# Shaping a Helical Minibinder for a DUF2846 Protein

The starting design is a 76-residue minibinder that lays two helices and their connecting loop against a bacterial DUF2846 domain-containing protein.

Target sequence: MATGGTLILERNSERDIKFRDMYVLVDDMPEENVLFGQSLEVPLAPGEHRLRITNRLFHDEATFTVHEGETVRFTGINVLKPGVLNLVAMASGGVVYKPVLERN

Starting binder: SLEEEFNRAFVEFINAAGEKYRLDKLSDEVVQKFILRLQAAVKESGPKSVEEARAAAEKHAEAILQRAIEEYRARQ

Predicted structure:
Amino acid sequence: MATGGTLILERNSERDIKFRDMYVLVDDMPEENVLFGQSLEVPLAPGEHRLRITNRLFHDEATFTVHEGETVRFTGINVLKPGVLNLVAMASGGVVYKPVLERN
Amino acid sequence: SLEEEFNRAFVEFINAAGEKYRLDKLSDEVVQKFILRLQAAVKESGPKSVEEARAAAEKHAEAILQRAIEEYRARQ
């Protein structure tokens, strides 16, 4: 029986800009491209870990703790910013979508 | 709310445009400009329903995308 827990990262939100790639990095492990509709499952030792997602322009990052037997879940989303924020972004040369991690 | 419906419909339109125009093959810079300018054009049209917003998006999408591509190529 393996010691530790599991990280699951999914791309399944209807808010996602689905045709954009999302590259996922867990600790120092090899980076993975996770397409919309896919998930990444990573066994991890107990303790503190890092999860980073990027679309090559912007990134989001979370630290989290894994306990023995625990499953930690995140959703990765290339999220479109709300219209109010996009009005402000237009004035500043802005960003209309960016990667966001949401812990479930 | 009506704003949430507009936003949901716009995301649906953009994802459909992803397939129609193969936005997956374009740089993030071009796609960001396309989405930004399309959203602005739809807002400027003053739509009073999701249907009007979709029609405005349909009206403007191809020209806005072509312009963004041309600008990108001119800088390369």

On the binder's first helix, F10 and V11 meet target L80, I14 meets target F19, and N15 hydrogen-bonds to the backbone of target D16 and K18. The loop runs past target F19 and R20. On the second helix, D28 forms a salt bridge with target R20, while Q32, I35 and L36 gather around target V96 and Y97.

All structures and outcomes here reflect a computational model's view of the interface, not laboratory measurements. Each design is compared with the reference, the best design up to that point, and only an improvement replaces it. Mutations always refer to the binder.

## The loop and its flanking helices

G18Q adds a side chain where glycine, in the first helix, only grazes target F19. Carrying it, the binder is predicted to attach less firmly. Glutamine does rest against target F19, so the contacts do not explain the loss; perhaps a polar amide is a poor partner for this ring.

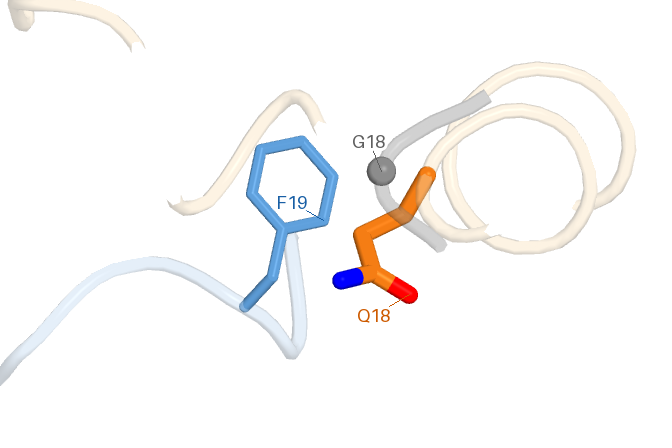
G18Q beside target F19, with the old side chain gray, the new one orange and target residues blue. Here and below, any dashes link polar atoms that lie close in one sampled model; some don't hold up in repeat predictions, and the text doesn't count them.

L23V/L26S/Q32E/L36Y alters the loop and second helix. L23 touches target F19 and bonds through its backbone to target R20, which L26 brushes. Q32 bonds to the backbone of target V96, and L36 lies against target M90 and V96. Per the model, the set probably leaves recognition intact. The hydrogen bonds at 23 and 32 disappear, but Y36 gains one to the backbone of target M90, so the effects may cancel.

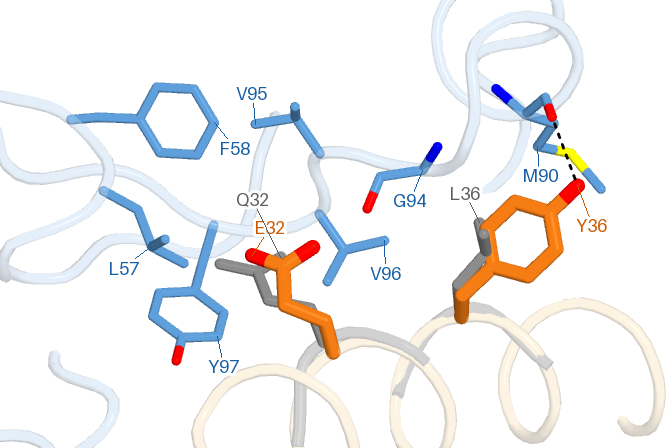
Q32E and L36Y near target M90, V96 and Y97.

In E3V/V11S/S27N/L36V, E3 and S27 have only glancing contacts, whereas V11 rests on target R15 and L80, and L36 on target M90 and V96. The combination seems to diminish predicted affinity sharply. V36 keeps its partners, but S11 hardly reaches the target, and Q32 loses its bond to target V96. Lost nonpolar surface at 11 is a plausible cause, though it is not isolated.

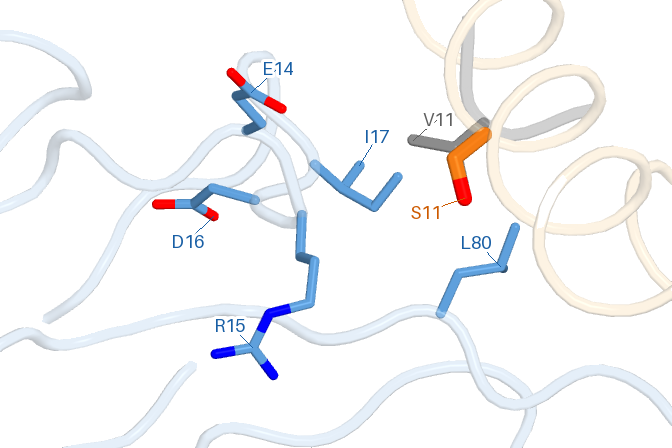
V11S near target R15, I17 and L80.

## The first helix and target L80

V11L lengthens the side chain that meets target R15 and L80. With this mutation, the binder is expected to hold more firmly, and the design becomes the reference. Leucine keeps both partners, while binder N7 now reaches target P82 and G83, and binder D28 reaches target N55. Leucine probably fills the space better, and it also favors a helix more than valine does.

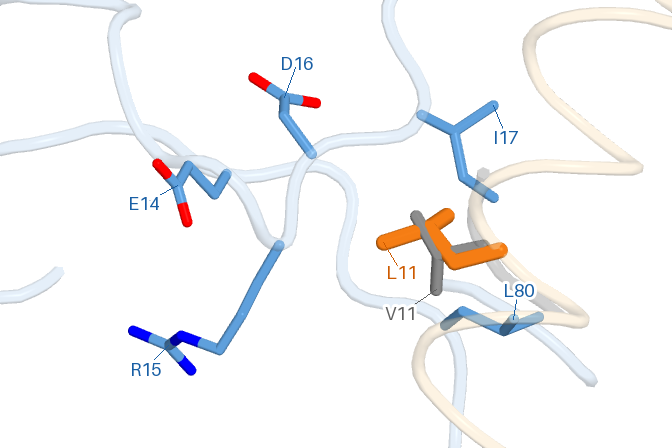
V11L near target R15 and L80.

L11F/D24F/I35G/K43R changes that leucine along with D24, whose backbone bonds to target R20, I35, which lies on target V96 and Y97, and K43, which meets target V84 and L85. The model suggests severely impaired recognition. F11 spreads onto target D16 and I17, F24 keeps the backbone bond, and R43 moves to target G83. G35 gives up nearly all of isoleucine's contact and may weaken the helix. It is a likely culprit, although the bulky F11 could contribute.

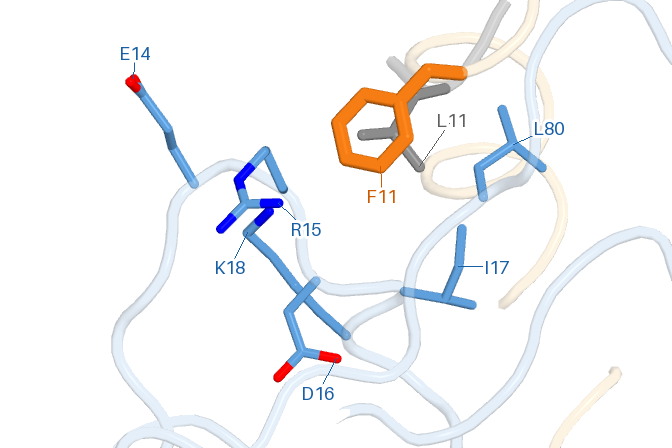
L11F among target R15, D16, I17 and L80.

N7H replaces an asparagine that touches target P82 and bonds to the backbone of target G83. It appears to enhance predicted affinity and joins V11L in the reference. Histidine lies against target L80 and hydrogen-bonds to its backbone. A ring that offers both a flat face and polar nitrogens may suit this meeting of nonpolar side chain and exposed backbone.

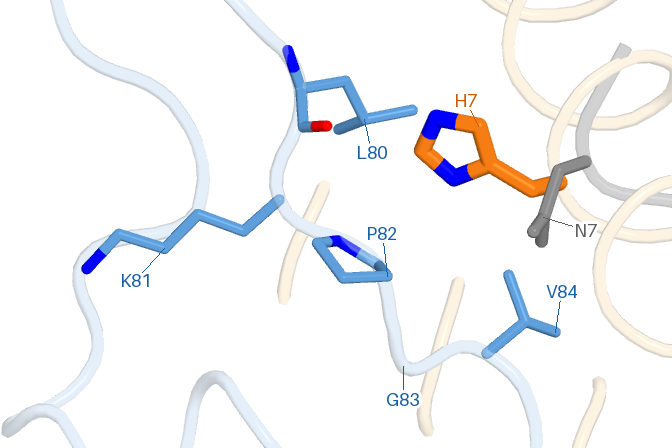
N7H beside target L80, K81, P82 and G83.

## The second helix and target R20, V96 and Y97

D28E extends the acid that pairs with target R20, bonds to target Y97 and touches target N55 and L57. The binder is predicted to attach about as firmly as before, so the reference stands. Glutamate keeps the salt bridge and adds a bond to target N55, while H7 loses its bond to target L80. Either acid appears able to serve the arginine.

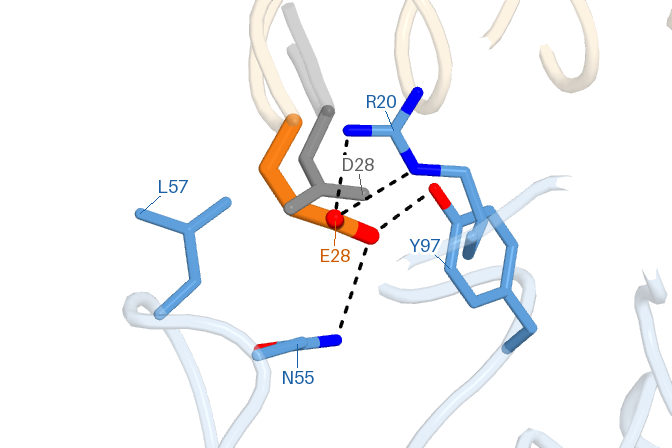
D28E among target R20, N55, L57 and Y97.

L36F enlarges a residue that, in the reference, rests on target V96. Per the model, recognition is probably unchanged. The ring also reaches target A89, M90 and G94, while Q32 stops leaning on target V96. As with tyrosine earlier, there seems to be room for an aromatic side chain but little reward for it.

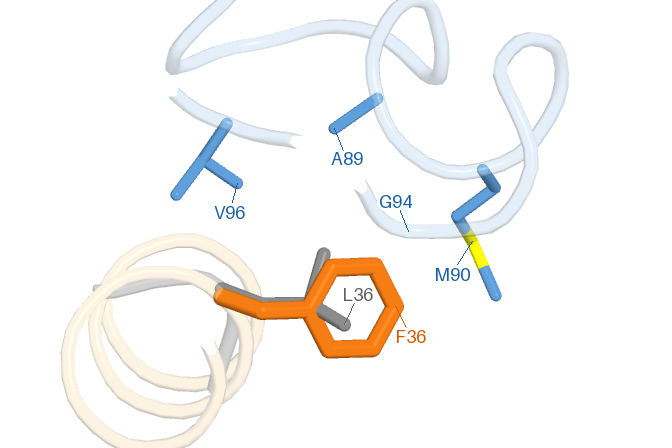
L36F against target A89, M90, G94 and V96.

## Nonpolar faces and polar edges

E3R/L11M/L26F/P47E involves L11, on target R15 and L80, and L26, whose backbone bonds to target R20. E3 skims target G83 and N86, and P47 has no lasting contact. Together the mutations seem to lower predicted affinity. M11 adds target I17 and F26 keeps the backbone bond, but H7 loses its bond to target L80, and neither R3 nor E47 engages. Flexible methionine may seat the helix less well, though no mutation can be singled out.

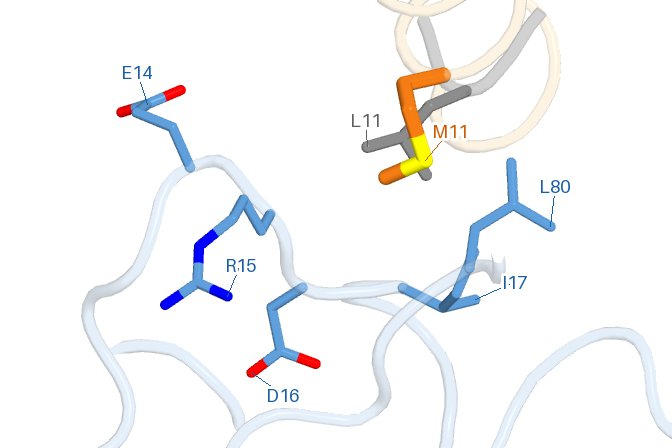
L11M near target R15, I17 and L80.

F10A removes a ring that now touches target V84. Carrying alanine, the binder is expected to hold with similar firmness, and the reference is retained. A10 only brushes target L80, but I14 comes into contact with that leucine. The ring appears dispensable, perhaps because its neighbor compensates.

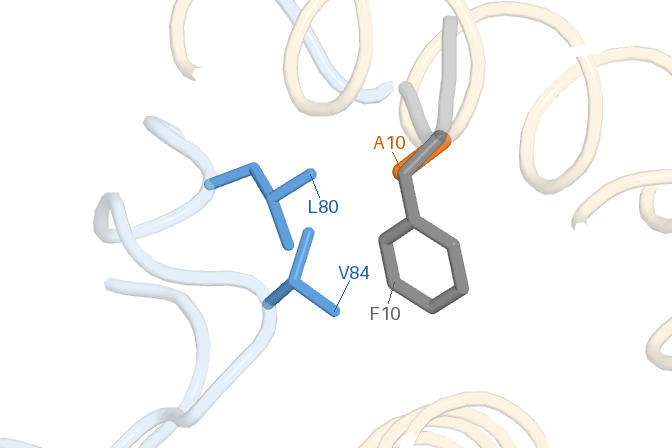
F10A near target L80 and V84.

E3D/F6K/I14E/Q32R alters the peripheral E3 and places charges at F6, which touches target L85, I14, which touches target F19, and Q32, which bonds to the backbone of target V96 and Y97. The model points to greatly impaired recognition. It cannot place the binder reliably, so no new contacts can be read. Burying an acid against target F19 could be costly, as could crowding the target backbone with arginine, but both are conjectures.

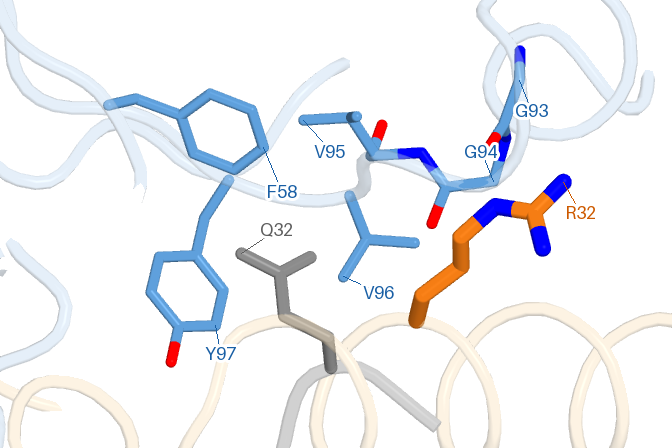
Q32R near target V96 and Y97, with the variant laid onto the reference's pose.

L11V returns the leucine on target R15 and L80 to valine, now with H7 present. This seems to diminish predicted affinity. Valine keeps target L80 but loses target R15, and distant contacts also lapse, including the bond from Q32 to target Y97. Both directions of this swap favor leucine, whose reach may help position the whole binder.

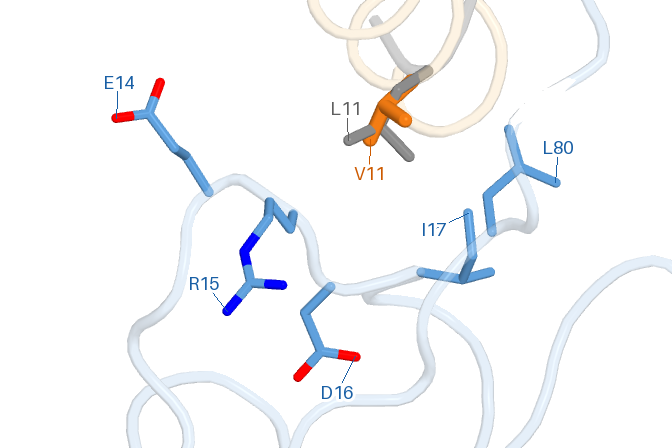
L11V near target R15 and L80.

F10M/L26G/D28S/V42I changes F10, which touches target V84, and V42, which grazes it. It also changes two partners of target R20: L26, with its backbone bond, and D28, with its salt bridge. The binder is predicted to attach far less firmly. It shifts on the target, with S28 bonding to target F19, R20 and D21 and I42 meeting target M90. G26 disengages, L11 leaves target L80, and I14 leaves target F19. Since position 10 tolerates alanine, the lost charge and a looser loop are likelier causes, though neither is tested alone.

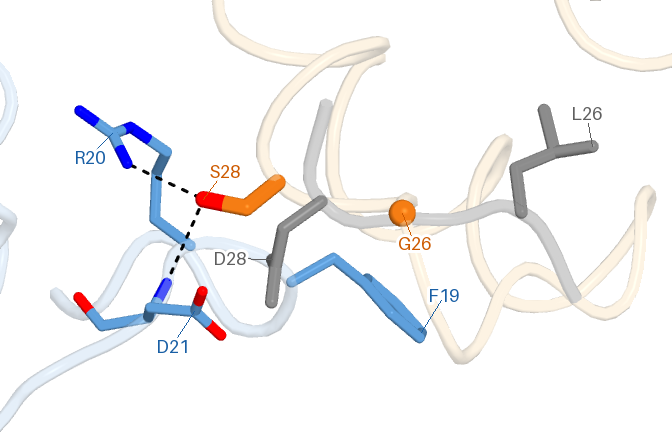
D28S and L26G near target F19, R20 and D21, with the reference binder laid onto the new pose.

## Around target V84, L85 and F19

F6R puts a charge in place of the ring on target L85. Per the model, recognition probably stays intact, and the reference is kept. Arginine finds no stable partner, and F10 and K43 lose contacts nearby, while D28 gains a bond to target N55. Position 6 apparently contributes little, which makes F6K a less likely explanation for the earlier loss.

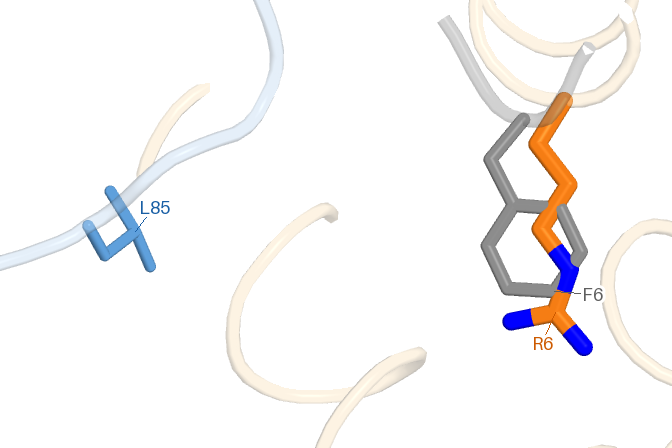
F6R beside target L85.

F6M/D24V/D28E/Q39A changes F6 on target L85 and the salt-bridging D28, along with D24, which skims target F19 and R20, and Q39, which lightly touches target V84 and its surroundings. The set appears to enhance predicted affinity, and all four mutations enter the reference. M6 and V24 make only faint contact, E28 keeps the salt bridge, and A39 settles against target V84. F10 gains target L85, and L36 gains target G94. Alanine may let this nonpolar patch approach more closely. D28E is neutral alone, and the gain cannot be assigned to any one mutation.

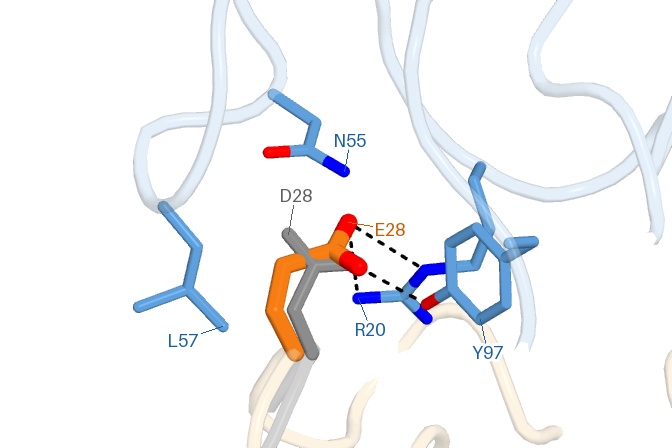
D28E with target R20, N55, L57 and Y97.

L23F enlarges the loop residue that lies on target F19 and bonds through its backbone to target R20. With it, the binder is expected to attach less firmly. Both interactions survive, leaving the loss unexplained by contacts. The ring may fit the loop poorly, whereas the smaller valine was tolerated in combination.

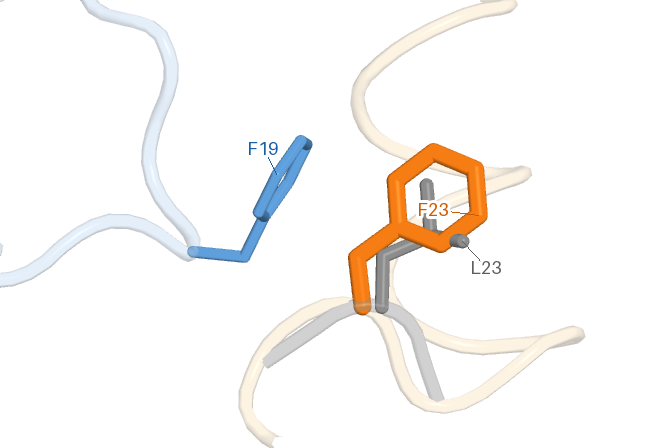
L23F beside target F19.

A40V adds bulk at a second-helix position with no persistent target contact. The model suggests that recognition is about the same, so alanine stays. Valine reaches target L87, but this contact is probably too peripheral to matter.

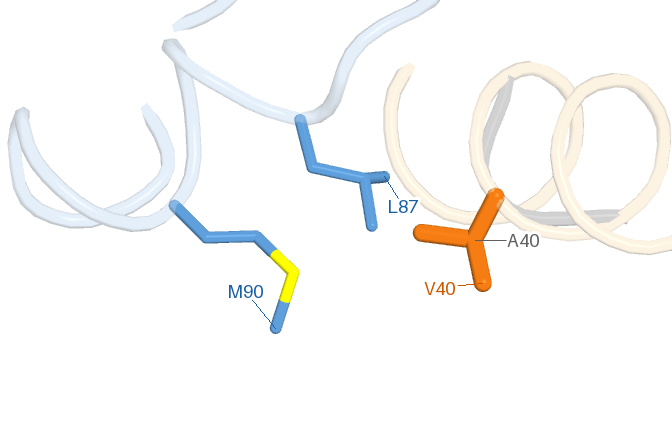
A40V near target L87 and M90.

K43E reverses the charge of a lysine lying along target L85, N86 and L87. It seems to leave predicted affinity intact and is not carried forward. Glutamate keeps only target L85. None of these partners is charged, which may explain the indifference.

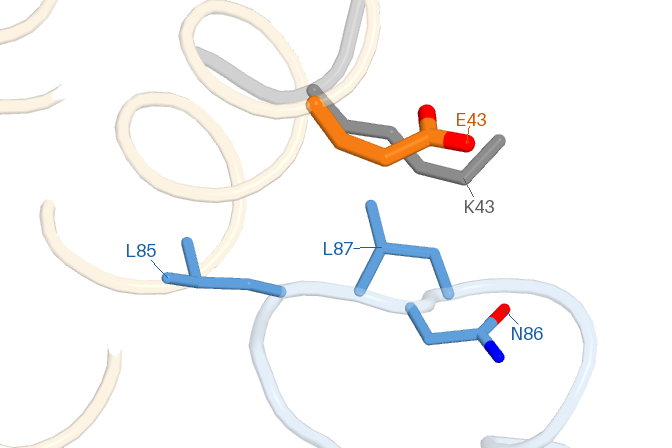
K43E near target L85, N86 and L87.

## What the target favors

The best design overall carries F6M/N7H/V11L/D24V/D28E/Q39A. Its interface is modelled with confidence, and it is predicted to bind far better than the starting design.

Final binder: SLEEEMHRAFLEFINAAGEKYRLVKLSEEVVQKFILRLAAAVKESGPKSVEEARAAAEKHAEAILQRAIEEYRARQ

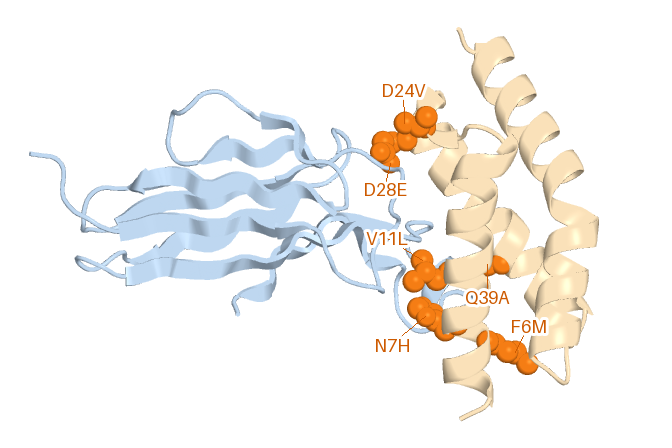
The final complex, with the target pale blue, the binder pale orange and the side chains that differ from the start as orange spheres.

The predictions most clearly favor leucine at binder position 11, against target R15 and L80, and histidine at 7, which covers target L80 and, in the final design, bonds to the backbone of target K81. They also favor an acid of either length at 28, facing target R20 and Y97.

With less direct evidence, they support aliphatic residues at 14, 23 and 31 around target F19, isoleucine at 35 on target V96 and Y97, and a small residue at 39 beside target V84. Hydrogen bonds from binder N15 and Q32 to the target backbone persist in the final design. Positions 6, 10, 36, 40 and 43 tolerate the single mutations tried.

The changes to avoid are glutamine at 18, phenylalanine at 23 and valine at 11. Glycine at 26 or 35, a charge at 14 and loss of the acid at 28 are also suspect, though seen only in combinations. Throughout, the predictions favor well-fitted side chains over larger ones that merely touch more of the target.